The target, the dsRNA-binding fold domain of rice endoribonuclease Dicer homolog 1: AVGLIHFYCSQLPSDRYSILHPEFIMQKYEKPGGSVEYSCKLQLPCNAPFEKLEGPICSSIRLAQQAVCLAACKKLHEMGAFTDTLLPDRGSGEGE

The starting design, a 92-residue minibinder: SNISDAEADYIADVADTLMDSFVAIMTTIPSVKEANKRYYKVVKRVRKAVAGFKALAAFTDKILKIIEENGKIALSELIDLEYNFVLDVLNS

Backbone model:
């Protein structure tokens, strides 16, 4: 799902000399007993339908990133940003 | 919670492979039928590669079953399958 979020951001309207991309902020939590957990915060470009999403707590950095990206993909699909054949509407949320 | 870092990395790699392949195929092959035929072959290859990892084998079997029964898999279905799979792994 990380690649799908990158793909989505790359399709957003931008300066023709730049490609918009997501940002990931990894948070680390130390638990009693010495185990470590993570959560990943996703930030999308300002012209995306939403800007931020926090992912669930995970035992793995890689899975934390996957989880937040999949949650974002679900939200983007619910908001009409994707079709089931994966072509984002170009600059329109109006369903044209 | 009992998953090793190496197993988590492998699961993430497989999830990325399956989603990235879906994106590449669906954005380059204009026929929905032909795109789903191509994706089915990719998933079949991944299924063989993960045969020794029961959770990944079961996950890829779910994708294959949807395509076999419906002739296609929707992006929303793949997103839901991957999300639920990752959450199940995290909660185990």
């Amino acid at each position: 799902a990380v690649g799908l979020i990158h793909f989505y951001c790359s399709q957003l309207p931008s300066d023709r000399y730049s490609i918009l991309h997501p940002e990931f902020i990894m948070q680390k939590y130390e638990k009693p007993g010495g185990s470590v957990e993570y959560s990943c915060k996703l930030q999308l470009p300002c012209n995306a339908p939403f800007e931020k999403l926090e992912g669930p707590i995970c035992s793995s950095i890689r899975l934390a990133q996957q989880a937040v990206c999949l949650a974002a993909c679900k939200k983007l699909h619910e908001m009409g940003a994707f079709t089931d054949t994966l072509l984002p509407d170009r600059g329109s949320g109006e369903g044209e | 919670s009992n998953i090793s870092d190496a197993e988590a990395d492998y699961i993430a790699d497989v999830a990325d492979t399956l989603m990235d392949s879906f994106v590449a195929i669906m954005t380059t092959i204009p026929s929905v039928k032909e795109a789903n035929k191509r994706y089915y072959k990719v998933v079949k290859r991944v299924r063989k590669a993960v045969a020794g990892f029961k959770a990944l084998a079961a996950f890829t079997d779910k994708i294959l079953k949807i395509i076999e029964e419906n002739g296609k898999i929707a992006l929303s279905e793949l997103i839901d399958l991957e999300y639920n799979f990752v959450l199940d792994v995290l909660n185990s």

The site centers on a target helix running through Arg62, Leu63, Gln66, Leu70 and Lys74, flanked by the target's N-terminus and its Pro56–Ser60 loop. The binder meets it with helices 1 and 4. All structures and binding outcomes here come from computation, and none has been measured. Each step changes the best design so far, called the parent. Residues belong to the binder unless marked as the target's.

Step 1 makes Asp16→Tyr, Ile79→Val and Leu90→Phe. Asp16, in helix 1, forms a salt bridge with target Arg62 and hydrogen bonds with target Gln66 and the Ala1 backbone. In helix 4, Ile79 touches target Cys73 and Lys74, and Leu90 touches target Cys58 and Leu63. Predicted affinity is far lower. All three new side chains pack against the target, but Tyr16 keeps none of the aspartate's polar bonds. That loss is a plausible cause, though the replacements are not separated.

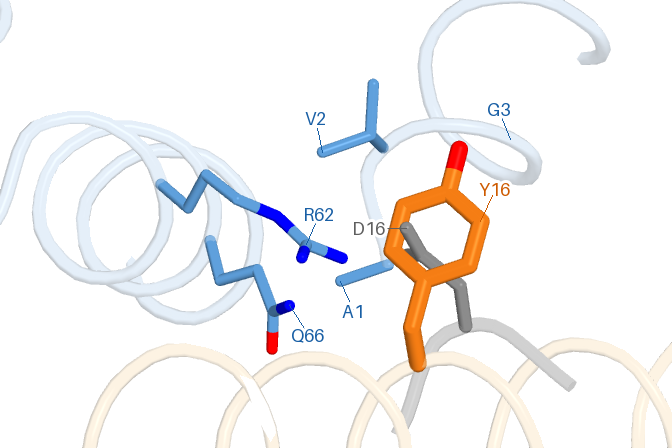
Asp16→Tyr, old side chain gray and new orange, with target Ala1, Val2, Gly3, Arg62 and Gln66 in blue. Each close-up shows one of several predicted models, with close polar atoms joined by dashes; the discussion ignores those that don't recur across predictions.

Step 2 combines Ala15→Leu, Ile29→Thr and Ala74→Ser. Ala15 grazes target Gln66; of the two loop residues, Ile29 has no lasting contact and Ala74 rests on target Asp84. Predicted affinity is about the same, so the parent stays. Each new residue repeats its predecessor's contacts, or lack of them.

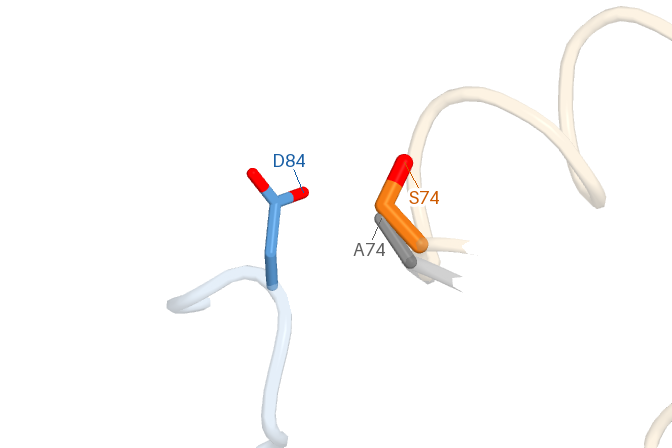
Ala74→Ser with target Asp84.

Step 3 makes Asp16→Glu, Thr27→Lys and Tyr83→Leu. Asp16 holds its polar network, Thr27 in helix 1 touches target Phe7, and Tyr83 in helix 4 covers target Leu70, Ala71 and Lys74. Predicted affinity is higher, and this design becomes the parent. Glu16 gives up the salt bridge but hydrogen-bonds to the backbone of target Ala1, Val2 and Gly3, as well as to target Gln66. Lys27 and Leu83 keep the old partners. Backbone NH groups at the start of a helix suit a carboxylate, so glutamate's longer reach may be what helps.

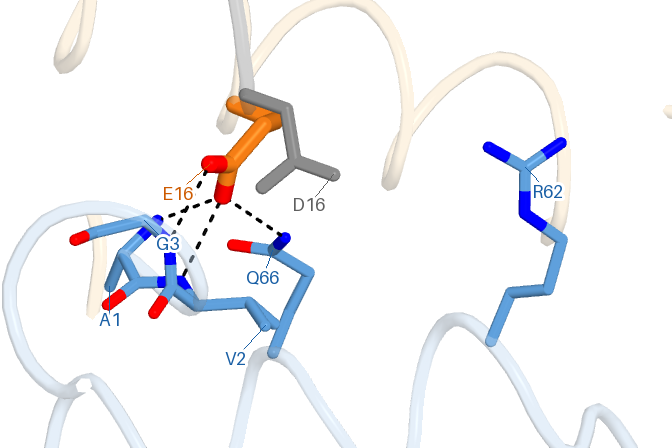
Asp16→Glu with target Ala1, Val2, Gly3, Arg62 and Gln66.

Step 4 is Val23→Ile, at a helix 1 position that brushes target Leu4. Predicted affinity hardly moves, and valine stays. Ile23 packs against target Leu4 and Leu87, but extra packing here appears to count for little.

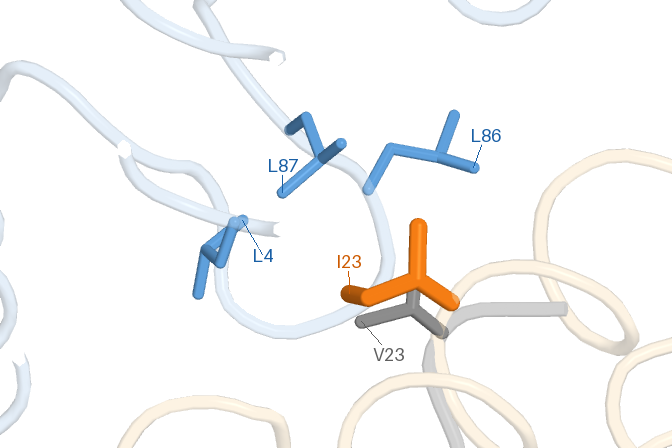
Val23→Ile with target Leu4, Leu86 and Leu87.

Step 5 tries Ile79→Leu, where isoleucine lies against target Cys73 and Lys74. Predicted affinity is level with the parent's, and the replacement is dropped. Leu79 keeps only target Cys73, which suggests some tolerance of side-chain shape.

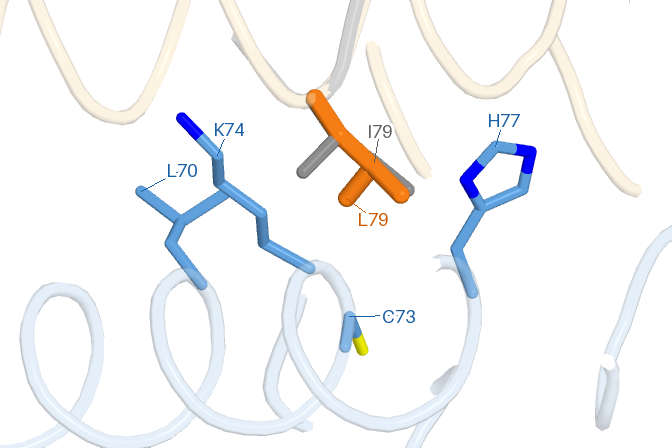
Ile79→Leu with target Leu70, Cys73, Lys74 and His77.

Step 6 pairs Ile3→Leu with Leu90→Val. Ile3, in the N-terminal loop, has no stable partner, while Leu90 touches target Pro56 and Cys58. Predicted affinity is slightly higher, and both replacements carry forward. Leu3 lightly contacts target Ser59 and Leu63, and Val90 sits on target Cys58 and Leu63. The smaller valine may fit better beside the target loop, though either change could be responsible.

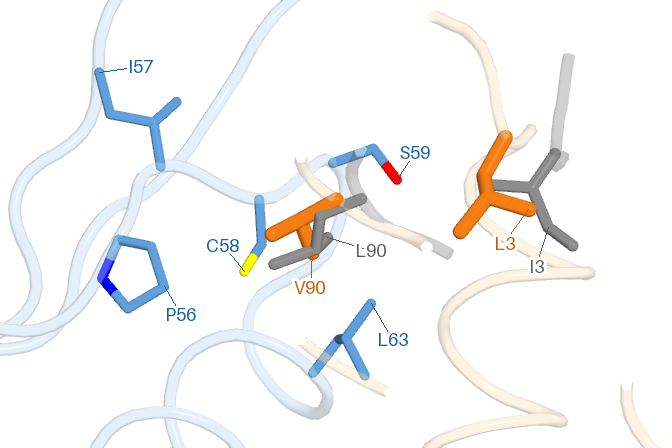
Leu90→Val and Ile3→Leu with target Pro56 to Ser59 and Leu63.

Step 7 makes Glu16→Tyr and Val90→Trp. Glu16 bonds to the target's N-terminal backbone and Gln66, and Val90 contacts target Cys58 and Leu63. The result is a far lower predicted affinity. Trp90 spreads over target Glu37, Ile57, Cys58 and Ser59, even bonding to the backbone, while Tyr16 only skims target Gln66. The lost glutamate bonds, the bulk at 90, or both may be to blame.

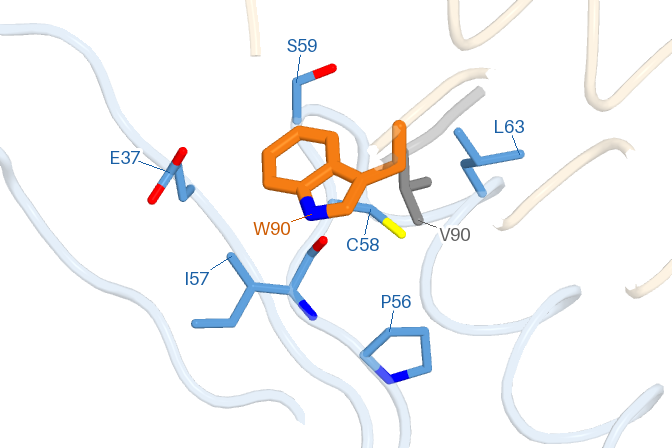
Val90→Trp with target Glu37, Pro56 to Ser59 and Leu63.

Step 8 brings Asp9→Ala, Lys27→Thr and Leu83→Tyr. Asp9, in helix 1, hydrogen-bonds to target Ser60 and leans on target Arg62; Lys27 touches target Phe7; Leu83 covers target Leu70, Ala71 and Lys74. Predicted affinity is essentially unchanged, and the parent stands. Ala9 loses the hydrogen bond, Thr27 leaves target Phe7, and Tyr83 keeps leucine's partners. Undoing two of step 3's replacements at no evident cost points to Glu16 as the likely source of that gain.

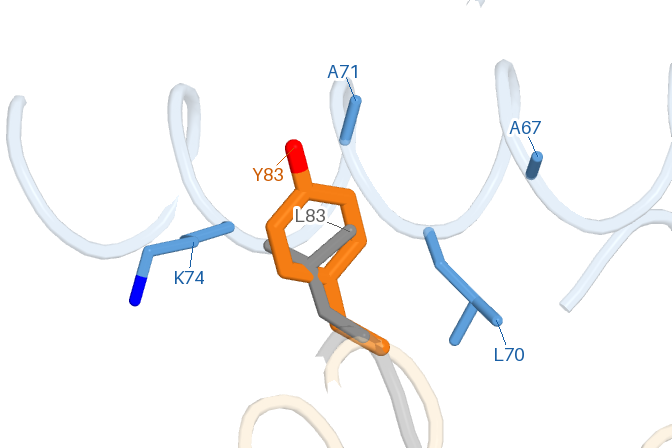
Leu83→Tyr with target Ala67, Leu70, Ala71 and Lys74.

Step 9 takes Ala74→Ser alone, where alanine rests on target Asp84. Predicted affinity holds steady, and alanine stays. Ser74 finds no lasting partner, so this loop contact seems dispensable.

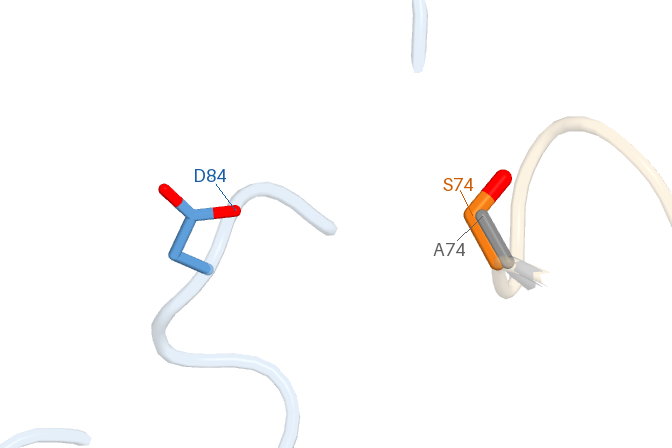
Ala74→Ser with target Asp84.

Step 10 makes Asp9→Tyr and Leu83→Val. Asp9 engages target Ser60 and Arg62, and Leu83 spans target Leu70, Ala71 and Lys74. Predicted affinity is lower. Tyr9 keeps only the packing on target Arg62, whose salt bridge with Asp13 disappears, and Val83 no longer reaches target Ala71. The ring may disturb the charged patch, or valine may be too short.

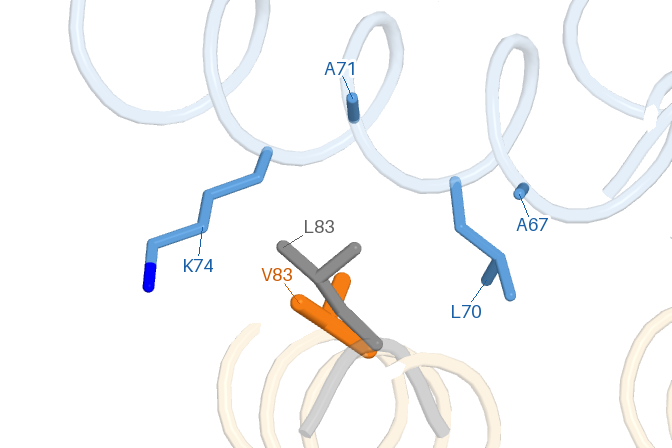
Leu83→Val with target Ala67, Leu70, Ala71 and Lys74.

Step 11 combines Asp5→His, Glu16→Trp and Ala74→His. Asp5, early in helix 1, grazes target Ser59 and Ser60; Glu16 bonds to the target's N-terminus and Gln66; Ala74 touches target Asp84. Predicted affinity comes out lower. His5 gains hydrogen bonds to the backbone of target Val36 and Ser59, and His74 makes little contact. Trp16 lies on target Val2 and Gln66 without glutamate's hydrogen bonds, a loss that probably outweighs the gains.

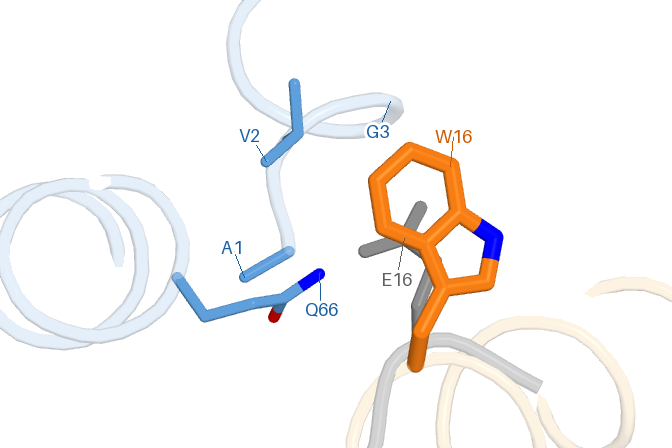
Glu16→Trp with target Ala1, Val2, Gly3 and Gln66.

Step 12 pairs Val23→Ile with Val90→Trp. Val23 touches target Leu86, and Val90 target Cys58 and Leu63. Predicted affinity is much lower. Ile23 adds target Leu4, Trp90 adds target Ser59 and Ser60, and Ala12 comes away from target Arg62 and Leu63. Since Ile23 is neutral on an earlier parent, tryptophan is the likelier culprit, perhaps by shifting helix 1 off its seat.

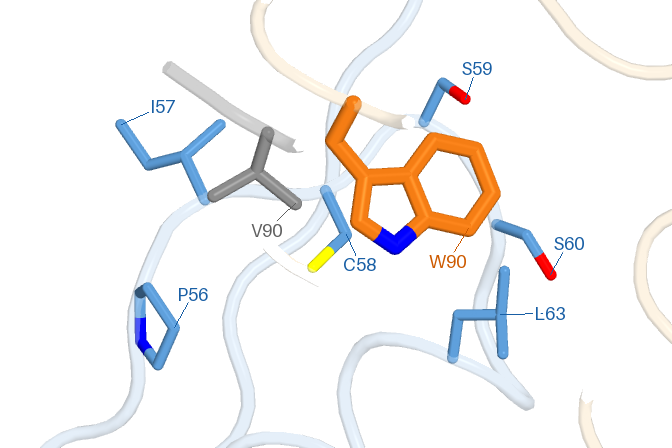
Val90→Trp with target Pro56 to Ser60 and Leu63.

Step 13 makes Ala12→Leu, Glu16→His and Val90→Lys. Ala12 sits against target Arg62 and Leu63, Glu16 holds the target's N-terminus, and Val90 meets target Cys58 and Leu63. Predicted affinity is far lower than the parent's. The binder cannot be placed reliably, so its new contacts are unknown. Crowding at 12, a missing carboxylate at 16 and a charge on a nonpolar patch at 90 are all possible reasons.

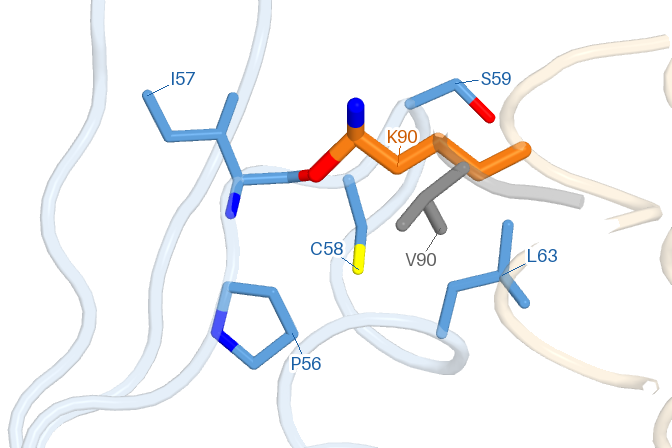
Val90→Lys with target Pro56 to Ser59 and Leu63.

Step 14 isolates Lys27→Thr, where lysine lies on target Phe7. There is no real change in predicted affinity, and lysine remains. Thr27 contacts target Leu86 instead, so the positive charge seems unnecessary.

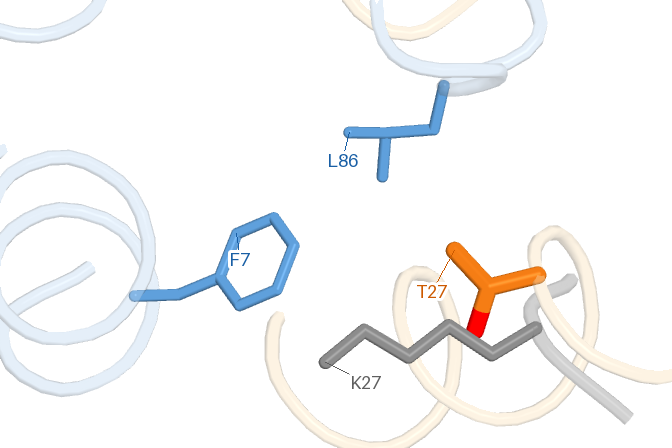
Lys27→Thr with target Phe7 and Leu86.

Step 15 is Asp5→Glu, where aspartate only just reaches target Ser59 and Ser60. Predicted affinity is higher, making this the new parent. Glu5 packs against target Ser60, the Ser4 backbone hydrogen-bonds to target Ser59, and Ile11 meets target Leu63. With the charge unchanged, the extra methylene probably helps settle the start of helix 1 against the target loop.

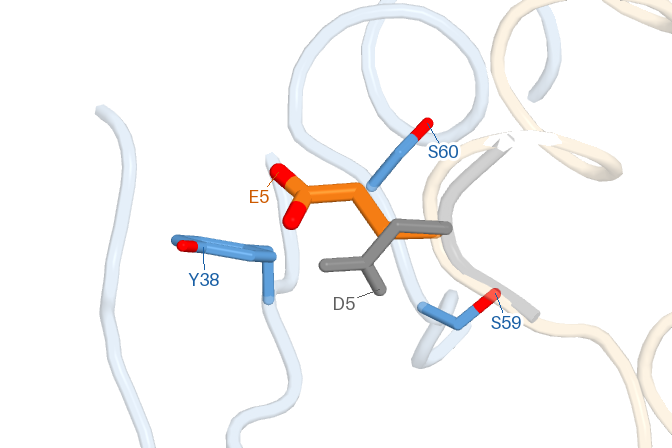
Asp5→Glu with target Tyr38, Ser59 and Ser60.

Step 16 tries Leu83→Phe, where leucine covers target Leu70, Ala71 and Lys74. Predicted affinity is similar, and leucine stays. Phe83 touches the same residues, so this patch appears to accept a ring as readily as leucine.

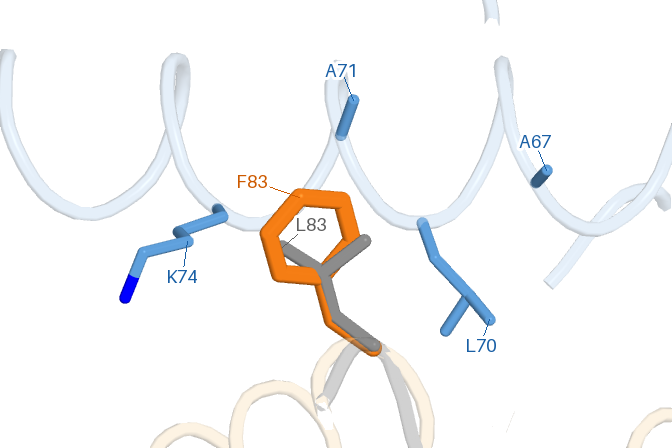
Leu83→Phe with target Ala67, Leu70, Ala71 and Lys74.

Step 17 is Val86→Asn in helix 4, where valine nestles among target Leu63, Ala67 and Leu70. Predicted affinity is far lower. Asn86 loses target Leu63, as does Ala8, and the backbone bonds from Leu3 and Ser4 to target Ser59 vanish. An amide on this nonpolar surface probably sheds water without finding hydrogen bonds in return.

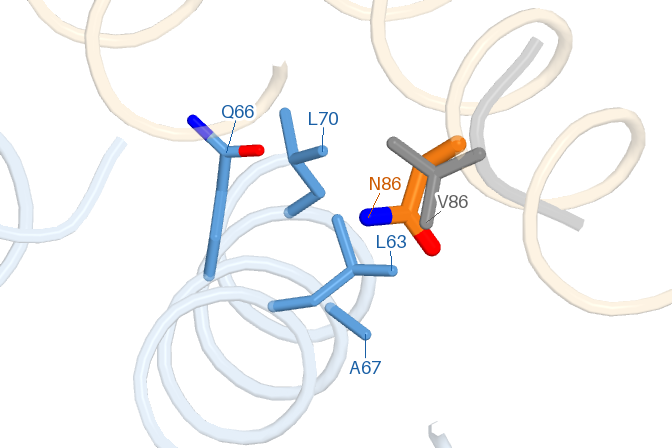
Val86→Asn with target Leu63, Gln66, Ala67 and Leu70.

Step 18 combines Lys27→Thr, Phe59→Leu and Ala74→Ser. Lys27 touches target Phe7, while Phe59 in helix 3 and Ala74 have no persistent contact in this parent. Predicted affinity stays about level, and none is kept. Thr27 meets target Leu86, Ser74 meets target Asp84, and Leu59 remains out of contact; these positions seem peripheral.

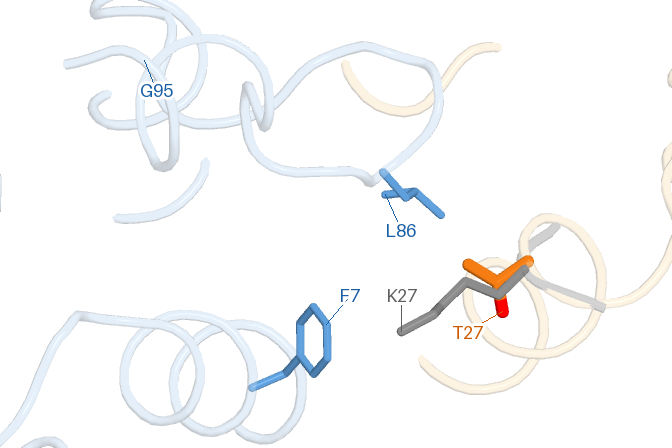
Lys27→Thr with target Phe7, Leu86 and Gly95.

Step 19 is Met19→Ile in helix 1, where methionine brushes target Ala1, Leu4 and Leu70. Predicted affinity is little changed, and methionine stays. Ile19 packs against target Ala1 and Leu4, but Val86 loses target Ala67 and Val90 loses target Leu63, so gains and losses may cancel.

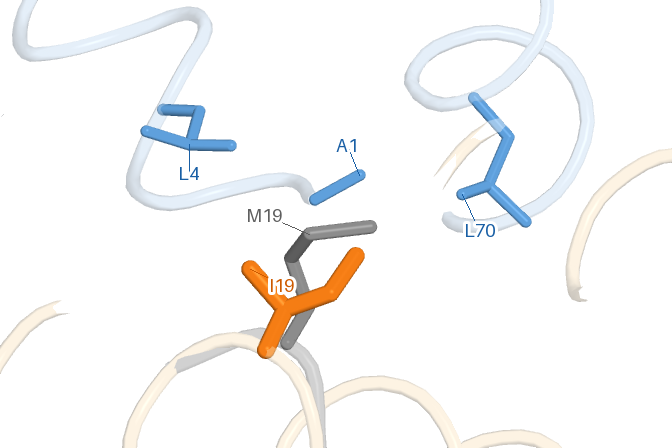
Met19→Ile with target Ala1, Leu4 and Leu70.

The best design is that of step 15, with a far higher predicted affinity than the start. It carries Ile3→Leu, Asp5→Glu, Asp16→Glu, Thr27→Lys, Tyr83→Leu and Leu90→Val.

Its sequence: SNLSEAEADYIADVAETLMDSFVAIMKTIPSVKEANKRYYKVVKRVRKAVAGFKALAAFTDKILKIIEENGKIALSELIDLELNFVLDVVNS

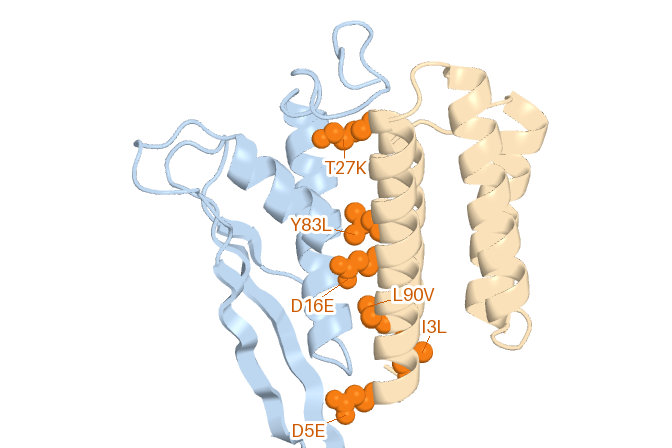
The final complex, target pale blue and binder pale orange, with side chains that differ from the start as orange spheres.

Against this target, the predictions favor an acidic helix 1 beside a largely nonpolar face of helix 4. Glutamate suits position 5, by target Ser60, and apparently position 16, by the target's N-terminus and Gln66. Small Ala8 and Ala12 lie against target Leu63, while Asp13 and Asp80 form salt bridges with target Arg62 and Lys74, respectively. On helix 4, the predictions favor nonpolar valine at 86, a compact aliphatic residue at 90, and leucine, phenylalanine or tyrosine at 83. Positions 19, 23, 27 and 74 seem to offer little. The clearest thing to avoid is a polar residue like asparagine at 86. Rings at 16 and bulky or charged residues at 90 also consistently accompany lower predicted affinity, even where they add contacts, though each is seen only alongside other replacements.